# Reading a Nanobody's Grip on a UspA-Domain Protein, Edit by Edit

An arginine stands on an edge strand of this target, beside a glutamate, a short distance from a helix lined with small alanines. Any binder that settles here has to satisfy a positive charge and a greasy, shallow surface at the same time. The target is a UspA domain-containing protein from Desulfovibrionaceae, and the binder is a nanobody, a single antibody domain that makes contact mainly through three loops, CDR1 to CDR3.

Both the structures and the outcomes below are computed: a model scores predicted interfaces, and nothing has been measured. Numbering runs sequentially along each chain as shown.

Target sequence: MEIKRILLPVDGSKSSLTAAGEAASLANIFTADVLLVHCNEVFPNLKQHLDYAREVAKLSNEILGPARDILQDHNIRYVERVVDGSPAEEIAELARREKCDLIVMSSRGRTVLEGLLLGSVTQRVLKLAPCRVLVIPAGS

Starting binder sequence: QVQLQESGGGLVQAGGSLRLSCAVSGITISNTIMYWYRQAPGKQRELVAIILGVDIAFYADSAKGRFTISRDNTKNTVYLQMDNLKPEDTAVYYCNAESGSRDYWGQGTQVTVSS

Computed backbone of the complex, before any changes:
């Protein structure tokens, strides 16, 4: 199995940071790069306004920061992306465009629905993904 | 203690290019949101570009497609590459760092675009 580029989506949840730790470990094993991504779901009538861009930058940095720290602590080569839109679709499209070999993500994100083993984004990524998906169980 | 020093401004003909630099000391830019602003005479200061992380950038509509913000964390320096310059780009350009709840500003560098 040749893994050269791992896509790591994060959403600010503890479970996405657990997935970041697993992605860092795998990147070391395979000597792979990590593409760290946050999908911004904000639906702004204000997208042209620069105050919106400043707030998106601040929020994105807060969400990406802890995962960035994990990757830096493991000496992983990475790049960061912020994309706008529906998370599962944007994750799948980015994986295709950037030719990622593996998506590492948690089983659930920020929204937890009672009785579900997989969050809605993860379920949809499994349908859309152009490559292997490693799902890290959400749990304490 | 924290200092931001802009350089690279000057006089250029319309259609030309300039590269601005912002050398930063006293804080590490790798975890800082960095900004470029500009202020033309008699006008309010306006945001031009934002960078966070390695290459996550946002641009004002007036800058999109013509300006590129970048950083070099080993030199602790932020850049603004300005291409296809227009007379309306004439302004003093400032870099700005946001760290915690504090803002830090440079003294600015003059960019003048002649027609």
């Amino acid at each position: 199995m040749e893994i050269k580029r791992i896509l790591l989506p994060v959403d600010g949840s503890k479970s996405s940071l657990t997935a970041a730790g697993e992605a860092a470990s795998l990147a070391n094993i395979f000597t792979a790069d990590v593409l760290l991504v946050h999908c911004n779901e904000v639906f702004p009538n204000l997208k042209q306004h620069l105050d919106y861009a400043r707030e998106v930058a601040k929020l994105s940095n807060e969400i990406l920061g802890p995962a960035r720290d994990i990757l830096q602590d493991h000496n992983i080569r990475y790049v960061e992306r912020v994309v706008d839109g529906s998370p599962a679709e944007e994750i799948a499209e980015l994986a295709r465009r950037e030719k990622c070999d593996l998506i590492v993500m948690s089983s659930r994100g920020r929204t937890v629905l009672e009785g579900l083993l997989l969050g809605s984004v993860t379920q949809r990524v499994l349908k859309l993904a152009p490559c292997r998906v490693l799902v890290i169980p959400a749990g304490s | 203690q924290v200092q931001l020093q802009e350089s690279g401004g000057g006089l250029v003909q319309a259609g030309g290019s300039l590269r601005l630099s912002c050398a930063v000391s006293g804080i590490t830019i790798s975890n800082t949101i960095m900004y470029w602003y500009r202020q033309a005479p008699g006008k309010q200061r306006e945001l031009v570009a934002i960078i966070l992380g390695v290459d996550i950038a946002f641009y004002a509509d007036s800058a999109k497609g013509r300006f590129t913000i970048s950083r070099d964390n080993t030199k602790n320096t932020v850049y603004l590459q300005m291409d296809n310059l227009k007379p309306e780009d004439t302004a003093v350009y400032y870099c700005n760092a946001e760290s915690g709840s504090r803002d830090y500003w440079g003294q600015g560098t003059q960019v003048t675009v002649s027609s």

The strand arginine is the target's Arg81, and in the starting model the binder's Asp55, in CDR2, forms a salt bridge with it. Nearby, the binder's Ile50, Leu52, Ile56 and Phe58 pack on the target, as do Ile33 and Tyr35 from CDR1. The binder's Glu98, in CDR3, pairs with the target's Lys58. Each trial changes the best design so far, and an edit is carried forward only if the prediction improves.

## Trial 1: isoleucine 33 to leucine, isoleucine 50 to aspartate, phenylalanine 58 to tryptophan

Does the variant with these three edits outperform the starting design at binding?

No, it is predicted to underperform by a wide margin, so the start remains the best design so far. Before the edits, Ile33 packs on the target's Lys58 and Asn61, Ile50 on Ala53, Arg54 and Ala57, and Phe58 on Ala53, Val56 and Ala57. Afterwards the model finds no placement it trusts. Aspartate 50 is a reasonable suspect, since it puts a charge where a greasy side chain met alanines, but the three edits can't be separated.

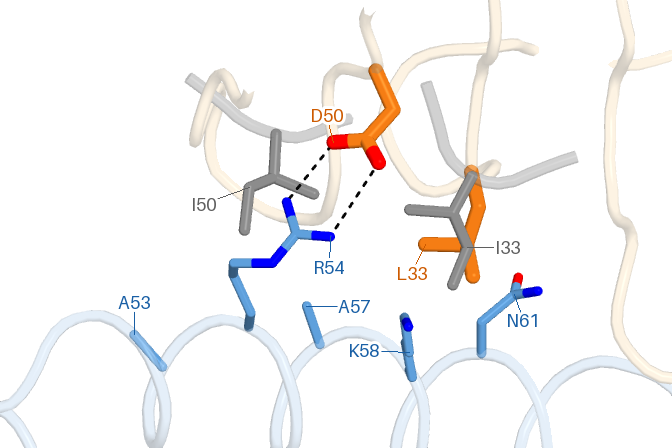
Close-up of isoleucine 33 to leucine and isoleucine 50 to aspartate, with the old side chains gray, the new ones orange and the target's Ala53, Arg54, Ala57, Lys58 and Asn61 blue. Dashes in these pictures mark polar contacts in a single prediction; only those that persist from model to model count as bonds in the text.

## Trial 2: phenylalanine 58 to histidine

Which label suits this edit: beneficial, detrimental or neutral?

Detrimental, by prediction, and plainly so; the edit is dropped. Phe58 sits in CDR2 and packs on the target's Ala53, Val56 and Ala57. With histidine there, the model no longer commits to a pose. Histidine is smaller and more polar than phenylalanine, so it probably offers less to this nonpolar patch.

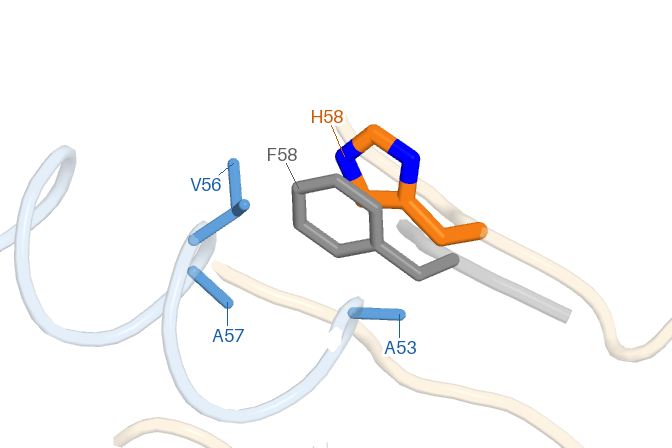
Close-up of phenylalanine 58 to histidine, with the target's Ala53, Val56 and Ala57.

## Trial 3: isoleucine 33 to valine

Does this edit make the binder–target association less stable?

No, the association is predicted to become more stable, a plain gain, and valine 33 is carried forward. In CDR1, Ile33 packed on the target's Lys58 and Asn61; Val33 packs on Ala57 and Asn61 instead. The shorter side chain may simply fit better beside a small alanine. Other contacts change too: the backbone of the binder's Asn31 now hydrogen-bonds to Asn61, and the binder's Asn96 and Asp103 reach the target's Arg54, while Phe58 loses Val56.

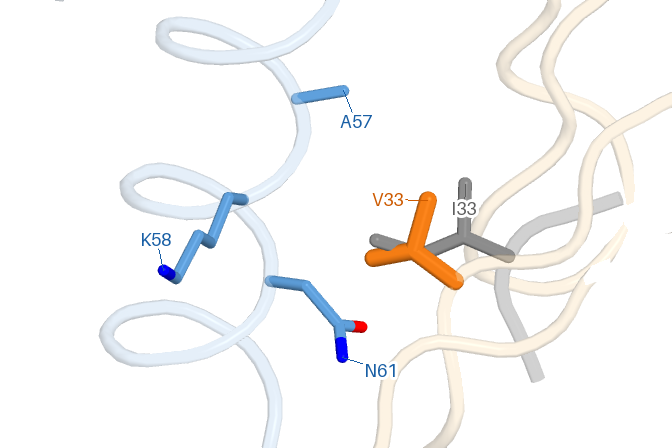
Close-up of isoleucine 33 to valine, with the target's Ala57, Lys58 and Asn61.

## Trial 4: threonine 32 to histidine, tyrosine 35 to aspartate, leucine 52 to methionine

Weaker or stronger: the binder with these three edits?

Weaker, and by a large margin, the model predicts; the best design so far stands. Thr32 had only slight contact with the target's Asn61. Tyr35 packed on Arg54, and Leu52, in CDR2, on Ala57, Ser60 and Asn61. None of the replacements has a reliable pose. Aspartate 35 gives up an aromatic ring, which may matter, though its charge is opposite to that of Arg54 and the trial doesn't isolate it.

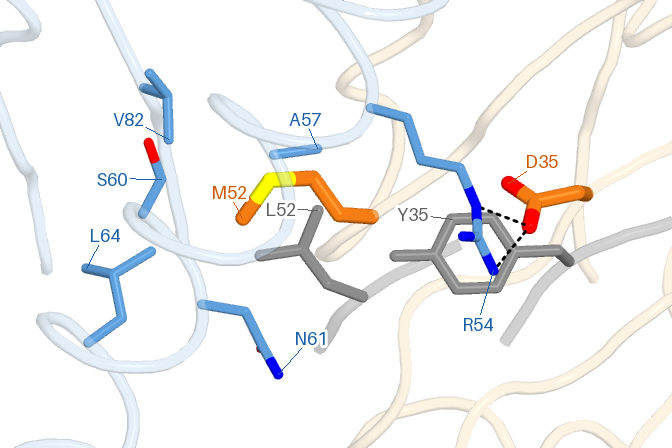
Close-up of leucine 52 to methionine and tyrosine 35 to aspartate, with the target's Arg54, Ala57, Ser60, Asn61, Leu64 and Val82.

## Trial 5: asparagine 31 to tyrosine, tyrosine 35 to isoleucine, isoleucine 56 to leucine, tyrosine 59 to glutamate

What happens to binding when these four edits arrive together?

It likely goes down, and far down, so all four are left behind. Asn31 had hydrogen bonds to the target's Asn61, Arg68 and Asp69, Tyr35 packed on Arg54, and Ile56 packed on Glu80 and Val82. Tyr59 had no lasting contact with the target. The model can't place the variant confidently. Tyrosine 31 is much bulkier than asparagine and could crowd its polar neighbors, but any of the four might be responsible.

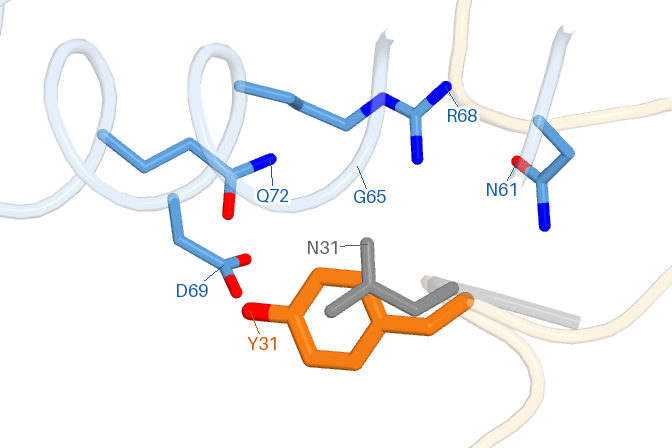
Close-up of asparagine 31 to tyrosine, the variant laid onto the earlier design's pose, with the target's Asn61, Gly65, Arg68, Asp69 and Gln72.

## Trial 6: isoleucine 56 to tyrosine

Does this variant outperform the best design so far at binding?

Yes, it is predicted to outperform, and plainly; tyrosine 56 joins valine 33. Ile56, in CDR2, packed on the target's Glu80 and Val82. Tyr56 packs on Val82 and Asp84 and adds hydrogen bonds to Asn40, Lys47 and Asp84. Tyrosine pairs a ring with a polar hydroxyl, which plausibly suits a spot where a valine lies among polar residues. The pose shifts as well, and the binder's Asn96 and Asp103 lose their contacts with Arg54, so the gain isn't free.

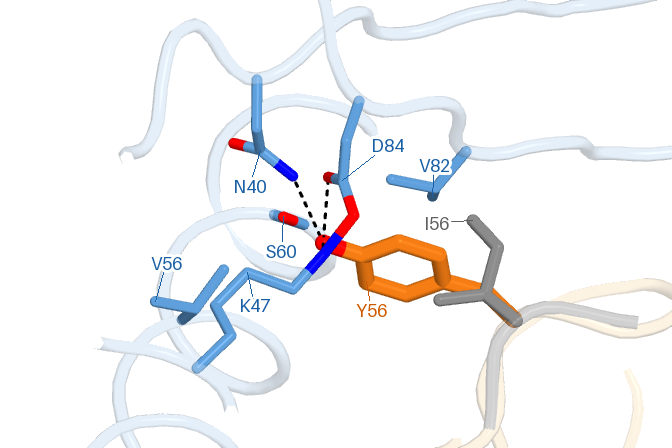
Close-up of isoleucine 56 to tyrosine, the old binder laid onto the new pose, with the target's Asn40, Lys47, Val56, Ser60, Val82 and Asp84.

## Trial 7: asparagine 31 to glutamine, valine 33 to leucine, tyrosine 56 to leucine

Choose one label for this set: beneficial, detrimental or neutral.

Detrimental, the prediction says, and severely; nothing is kept. Asn31 packed on the target's Arg68, Val33 on Ala57 and Asn61, and Tyr56 held its hydrogen bonds to Asn40, Lys47 and Asp84. No dependable pose replaces them. Leucine 56 can't form side-chain hydrogen bonds, a likely cost, but the other two edits may contribute.

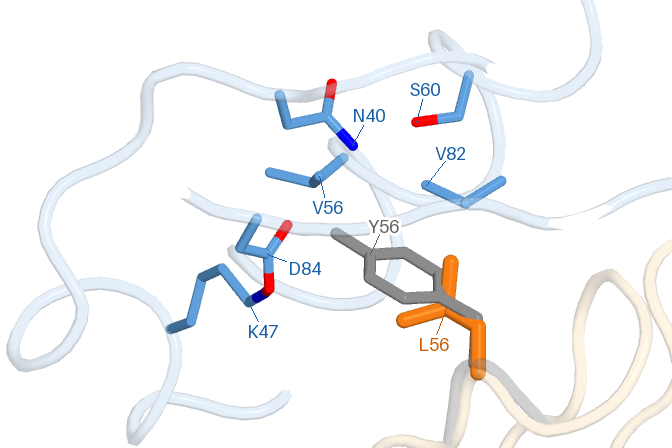
Close-up of tyrosine 56 to leucine, the variant laid onto the earlier design's pose, with the target's Asn40, Lys47, Val56, Ser60, Val82 and Asp84.

## Trial 8: valine 33 to threonine, aspartate 55 to serine, tyrosine 56 to phenylalanine, phenylalanine 58 to isoleucine

Do these four edits make the association less stable?

Yes, it is predicted to become much less stable, and the best design so far is unchanged. The set touches Val33 on the target's Ala57 and Asn61, Asp55 in its salt bridge with Arg81, Tyr56 with its hydrogen bonds, and Phe58 packed on Lys47 and Ala53. The model offers no credible new arrangement. Serine 55 has no charge to answer Arg81, which probably hurts, but the blame can't be divided among the four.

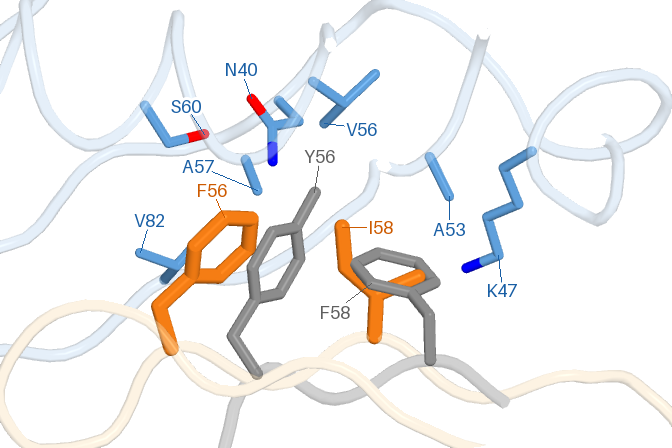
Close-up of tyrosine 56 to phenylalanine and phenylalanine 58 to isoleucine, with the target's Asn40, Lys47, Ala53, Val56, Ala57, Ser60 and Val82.

## Trial 9: valine 54 to threonine, tyrosine 56 to isoleucine, serine 99 to tryptophan

Weaker or stronger: the binder carrying these edits?

Weaker, by a large predicted margin, so the set is discarded. Val54, in CDR2, packed on the target's Arg81 and shared a backbone-to-backbone hydrogen bond with Glu80. Ser99, in CDR3, made no stable contact. Isoleucine 56 restores the starting residue and gives up the tyrosine's hydrogen bonds, which may account for part of the loss. The tryptophan is a large addition whose effect stays unknown, because the pose is unreliable.

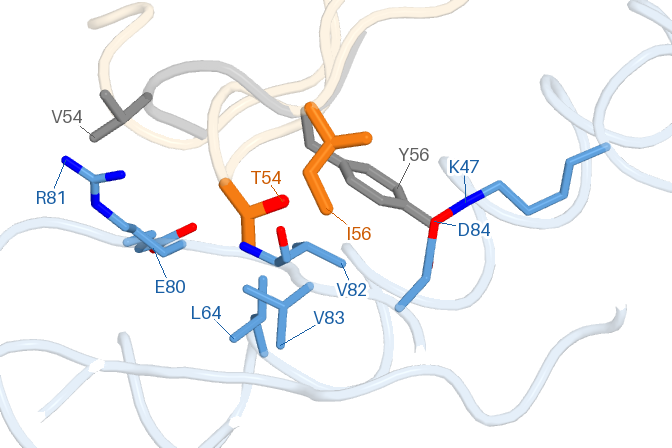
Close-up of tyrosine 56 to isoleucine and valine 54 to threonine, the variant laid onto the earlier design's pose, with the target's Lys47, Leu64, Glu80, Arg81, Val82, Val83 and Asp84.

## Trial 10: phenylalanine 58 to arginine

What happens to binding in this variant?

It likely stays put: the prediction is about the same, and the edit isn't carried forward. Phe58 packed on the target's Lys47 and Ala53. Arg58 keeps Ala53 and gains a salt bridge with Asp84, but loses Lys47, and Tyr56 loses its hydrogen bond to Asn40. The new charge pairing and the lost contacts may roughly cancel.

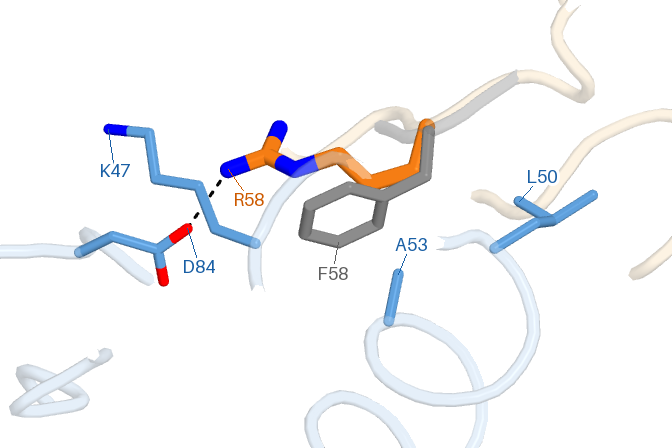
Close-up of phenylalanine 58 to arginine, with the target's Lys47, Leu50, Ala53 and Asp84.

## Trial 11: asparagine 31 to tyrosine, glycine 53 to lysine, tyrosine 56 to tryptophan

Does the variant with these edits outperform the best design so far?

No, it is predicted to fall far short, and the design stays as it was. Asn31 packed on the target's Arg68, Gly53 had only a marginal contact with Glu80, and Tyr56 held its hydrogen bonds. The new pose isn't trustworthy. Tryptophan 56 keeps an aromatic character but is larger and lacks the hydroxyl, so it may not fit the same polar surroundings; the other edits confound the test.

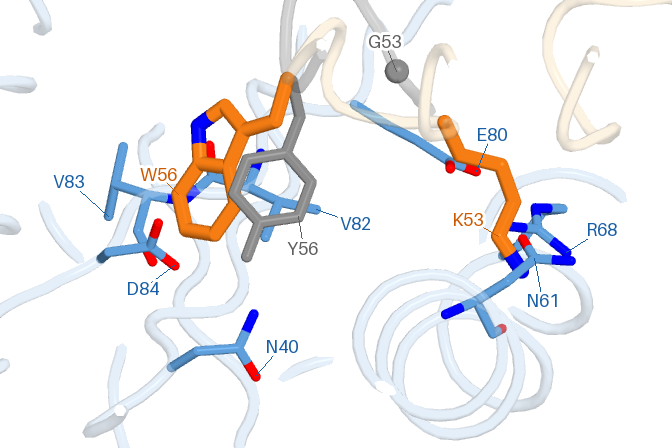
Close-up of tyrosine 56 to tryptophan and glycine 53 to lysine, the variant laid onto the earlier design's pose, with the target's Asn40, Asn61, Arg68, Glu80, Val82, Val83 and Asp84.

## Trial 12: serine 30 to threonine, threonine 32 to proline, valine 54 to proline, tyrosine 56 to arginine

Which label fits these four edits: beneficial, detrimental or neutral?

Detrimental, and heavily so by prediction; none is kept. This time the model does propose a pose, but a different one. Arg56 forms salt bridges with the target's Glu55 and Glu62 and packs on Lys58, while Pro32 packs on Phe43, Leu59 and Arg110. Val54's backbone hydrogen bond with Glu80 is gone. Arginine's charge probably draws it to those glutamates, yet new salt bridges don't make up for the site left behind.

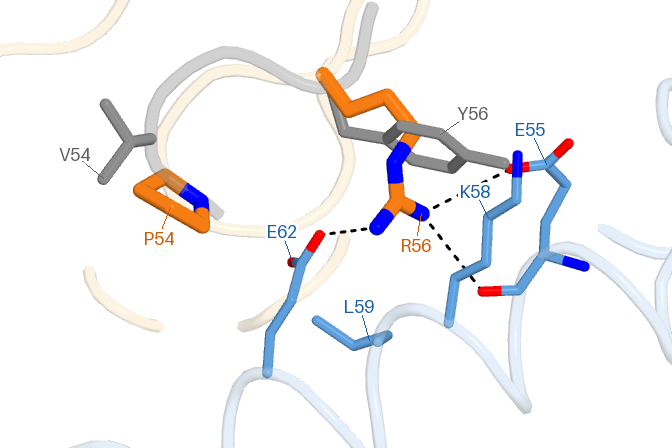
Close-up of tyrosine 56 to arginine and valine 54 to proline, the old binder laid onto the new pose, with the target's Glu55, Lys58, Leu59 and Glu62.

## Trial 13: serine 30 to glutamine, asparagine 31 to serine, valine 54 to arginine, phenylalanine 58 to histidine

Do these four edits make the association less stable?

No, it is predicted to become more stable, a plain gain, and all four are carried forward. Ser30 hardly met the target; Gln30 packs on Tyr78 and hydrogen-bonds to its side chain and backbone. Arg54 of the binder packs on Val79 and Arg81, keeps the backbone hydrogen bond with Glu80, and forms a salt bridge with the target's Glu98, despite sitting near the like-charged Arg81. Ser31 keeps Arg68 and its backbone bonds to Asn61. His58 retains only Ala53. The new polar and charged contacts probably help, but no single edit earns the credit, and histidine 58 may be merely tolerated.

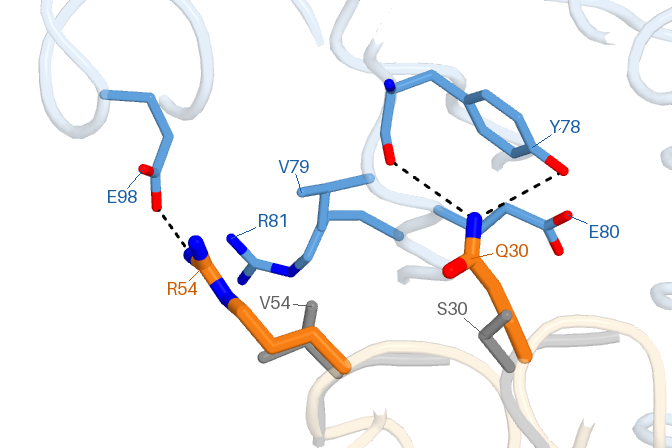
Close-up of valine 54 to arginine and serine 30 to glutamine, with the target's Tyr78, Val79, Glu80, Arg81 and Glu98.

## Trial 14: serine 31 to alanine, threonine 32 to serine, tyrosine 35 to phenylalanine

Weaker or stronger: the binder with these CDR1 edits?

Stronger, plainly, according to the model, and all three are carried forward. Yet the listed contacts stay the same. Residue 31 still packs on the target's Arg68 and hydrogen-bonds to Asn61 through its backbone, residue 32 still only grazes Asn61, and residue 35 still packs on Arg54. The contacts therefore don't explain the gain. They do suggest that the hydroxyl of Tyr35 isn't needed for its packing.

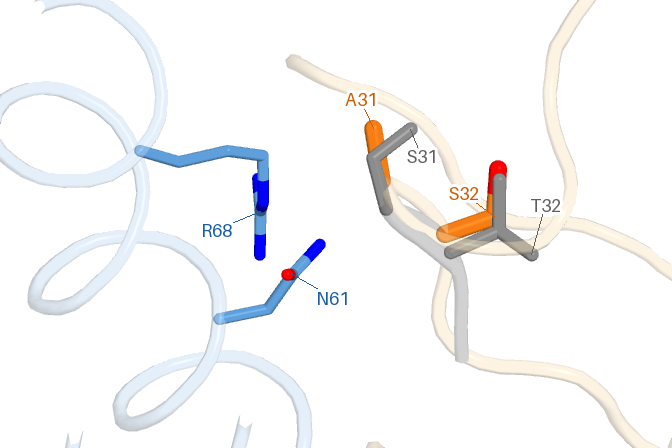
Close-up of serine 31 to alanine and threonine 32 to serine, with the target's Asn61 and Arg68.

## Trial 15: glutamine 30 to serine, isoleucine 50 to tryptophan, glycine 53 to asparagine

What happens to binding with these three edits?

It likely drops sharply, and the best design so far holds. Gln30 had packed on and hydrogen-bonded to the target's Tyr78, and Ile50 had packed on Leu50, Ala53 and Arg54. The model reaches no firm pose. Tryptophan 50 is far bulkier than isoleucine and may not fit, though losing Gln30 could matter as well.

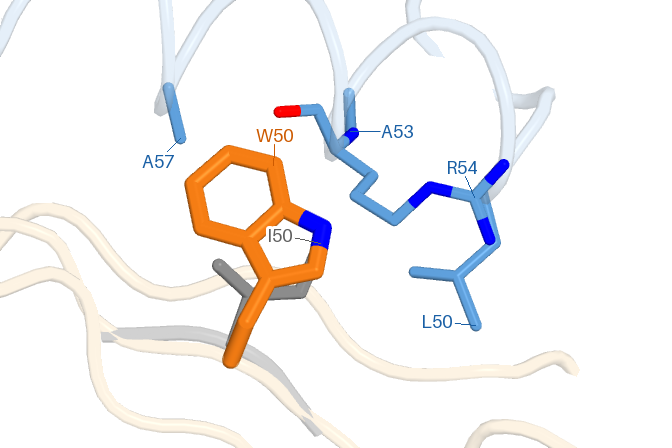
Close-up of isoleucine 50 to tryptophan, the variant laid onto the earlier design's pose, with the target's Leu50, Ala53, Arg54 and Ala57.

## Trial 16: isoleucine 50 to asparagine

Does this single edit outperform the best design so far?

No, it is predicted to do far worse, and isoleucine 50 stays. Where Ile50 packed on the target's Leu50, Ala53 and Arg54, Asn50 has only faint contact with Ala53 and Ala57. The pose shifts, and the binder's Leu47 loses Arg54. A polar side chain is probably a poor partner for this largely nonpolar patch, and here no other edit clouds the result.

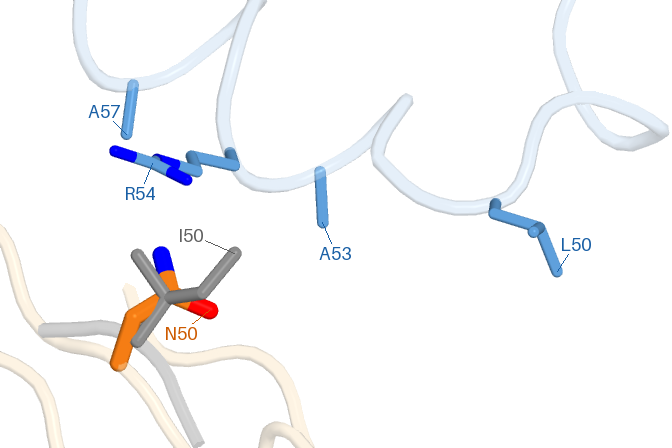
Close-up of isoleucine 50 to asparagine, with the target's Leu50, Ala53, Arg54 and Ala57.

## Trial 17: tyrosine 56 to lysine

Choose one label for this edit: beneficial, detrimental or neutral.

Detrimental, with a large predicted loss, so tyrosine 56 stays. Tyr56 packed on the target's Val82 and Asp84 and hydrogen-bonded to Asp84. Lys56 has no lasting contact in a shifted pose, and Gln30 no longer packs on Tyr78. Opposite charge alone evidently doesn't hold lysine at Asp84 in the model; the missing aromatic ring is a likely reason.

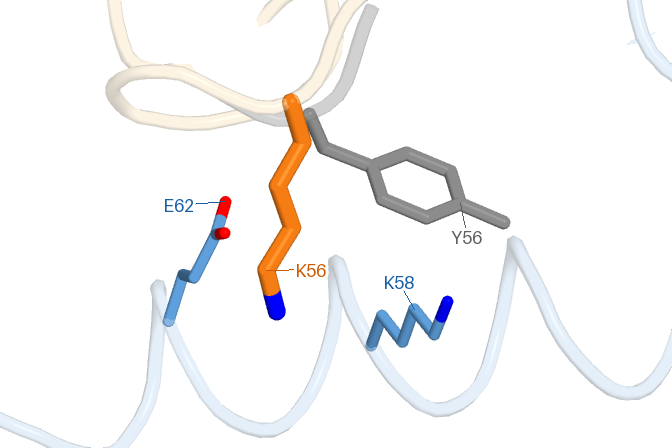
Close-up of tyrosine 56 to lysine, the old binder laid onto the new pose, with the target's Lys58 and Glu62.

## Trial 18: valine 33 to tyrosine, phenylalanine 35 to glutamate, isoleucine 50 to glutamine, arginine 54 to lysine

Do these four edits make the association less stable?

Yes, it is predicted to become far less stable, and nothing is carried forward. Val33, Phe35 and Ile50 all packed on the target's helices, while the binder's Arg54 bridged to Glu98. No pose earns confidence. Glutamine 50 again puts a polar group on the nonpolar patch, a probable cost, but lysine 54 keeps its positive charge and can't be judged in this company.

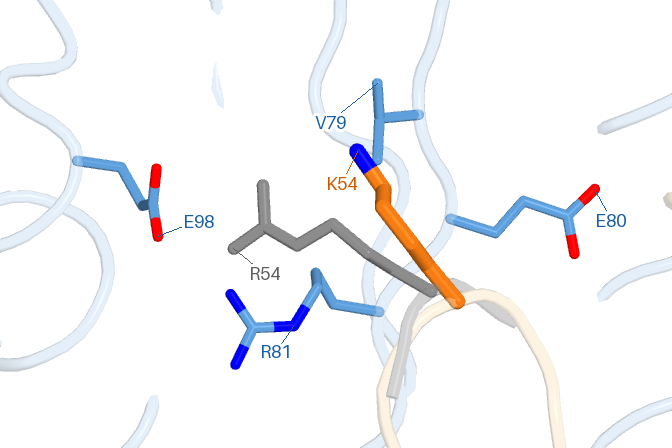
Close-up of arginine 54 to lysine, the variant laid onto the earlier design's pose, with the target's Val79, Glu80, Arg81 and Glu98.

## The best design overall

The best design is the one reached in trial 14, and its predicted binding is far better than the start's. It carries glutamine 30, alanine 31, serine 32, valine 33, phenylalanine 35, arginine 54, tyrosine 56 and histidine 58.

Final binder sequence: QVQLQESGGGLVQAGGSLRLSCAVSGITIQASVMFWYRQAPGKQRELVAIILGRDYAHYADSAKGRFTISRDNTKNTVYLQMDNLKPEDTAVYYCNAESGSRDYWGQGTQVTVSS

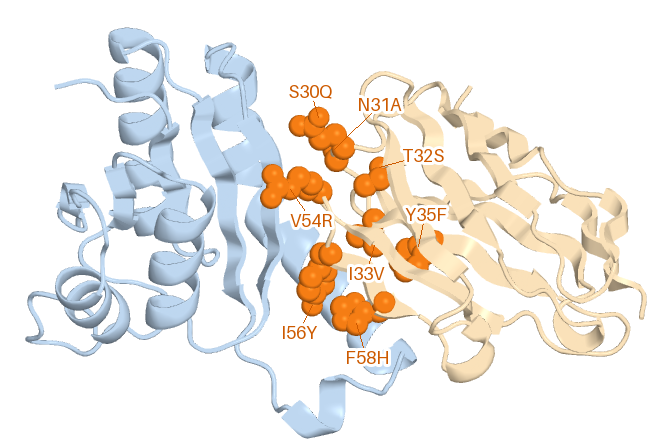
The whole final complex, target pale blue and binder pale orange, with the side chains that differ from the start as orange spheres.

## What this target wants from a binder

The predictions favor a greasy core with polar and charged contacts around it. At binder position 50, they favor isoleucine against the target's Leu50, Ala53 and Arg54: asparagine fails there on its own, and aspartate, glutamine and tryptophan fail in company. At 33, compact valine beats isoleucine in a clean comparison. At 35, an aromatic ring on Arg54 is the safest choice, though every edit there came with others. Leu52 adds more nonpolar packing.

Position 56 favors tyrosine, which packs on Val82 and hydrogen-bonds to Asp84. It beats isoleucine directly, and lysine fails alone; leucine, phenylalanine, tryptophan and arginine fail only in mixed sets.

For charge, the models keep the binder's Asp55 on Arg81 and its Glu98 on Lys58. Arginine 54, reaching the target's Glu98, and glutamine 30, on Tyr78, look promising, but they arrived together. Position 58 is less settled: arginine matches phenylalanine, while histidine loses alone in the starting design yet sits in the best one.

What to avoid, then, is a polar side chain at 50, a lysine at 56, and the assumption that a new salt bridge will pay for lost packing.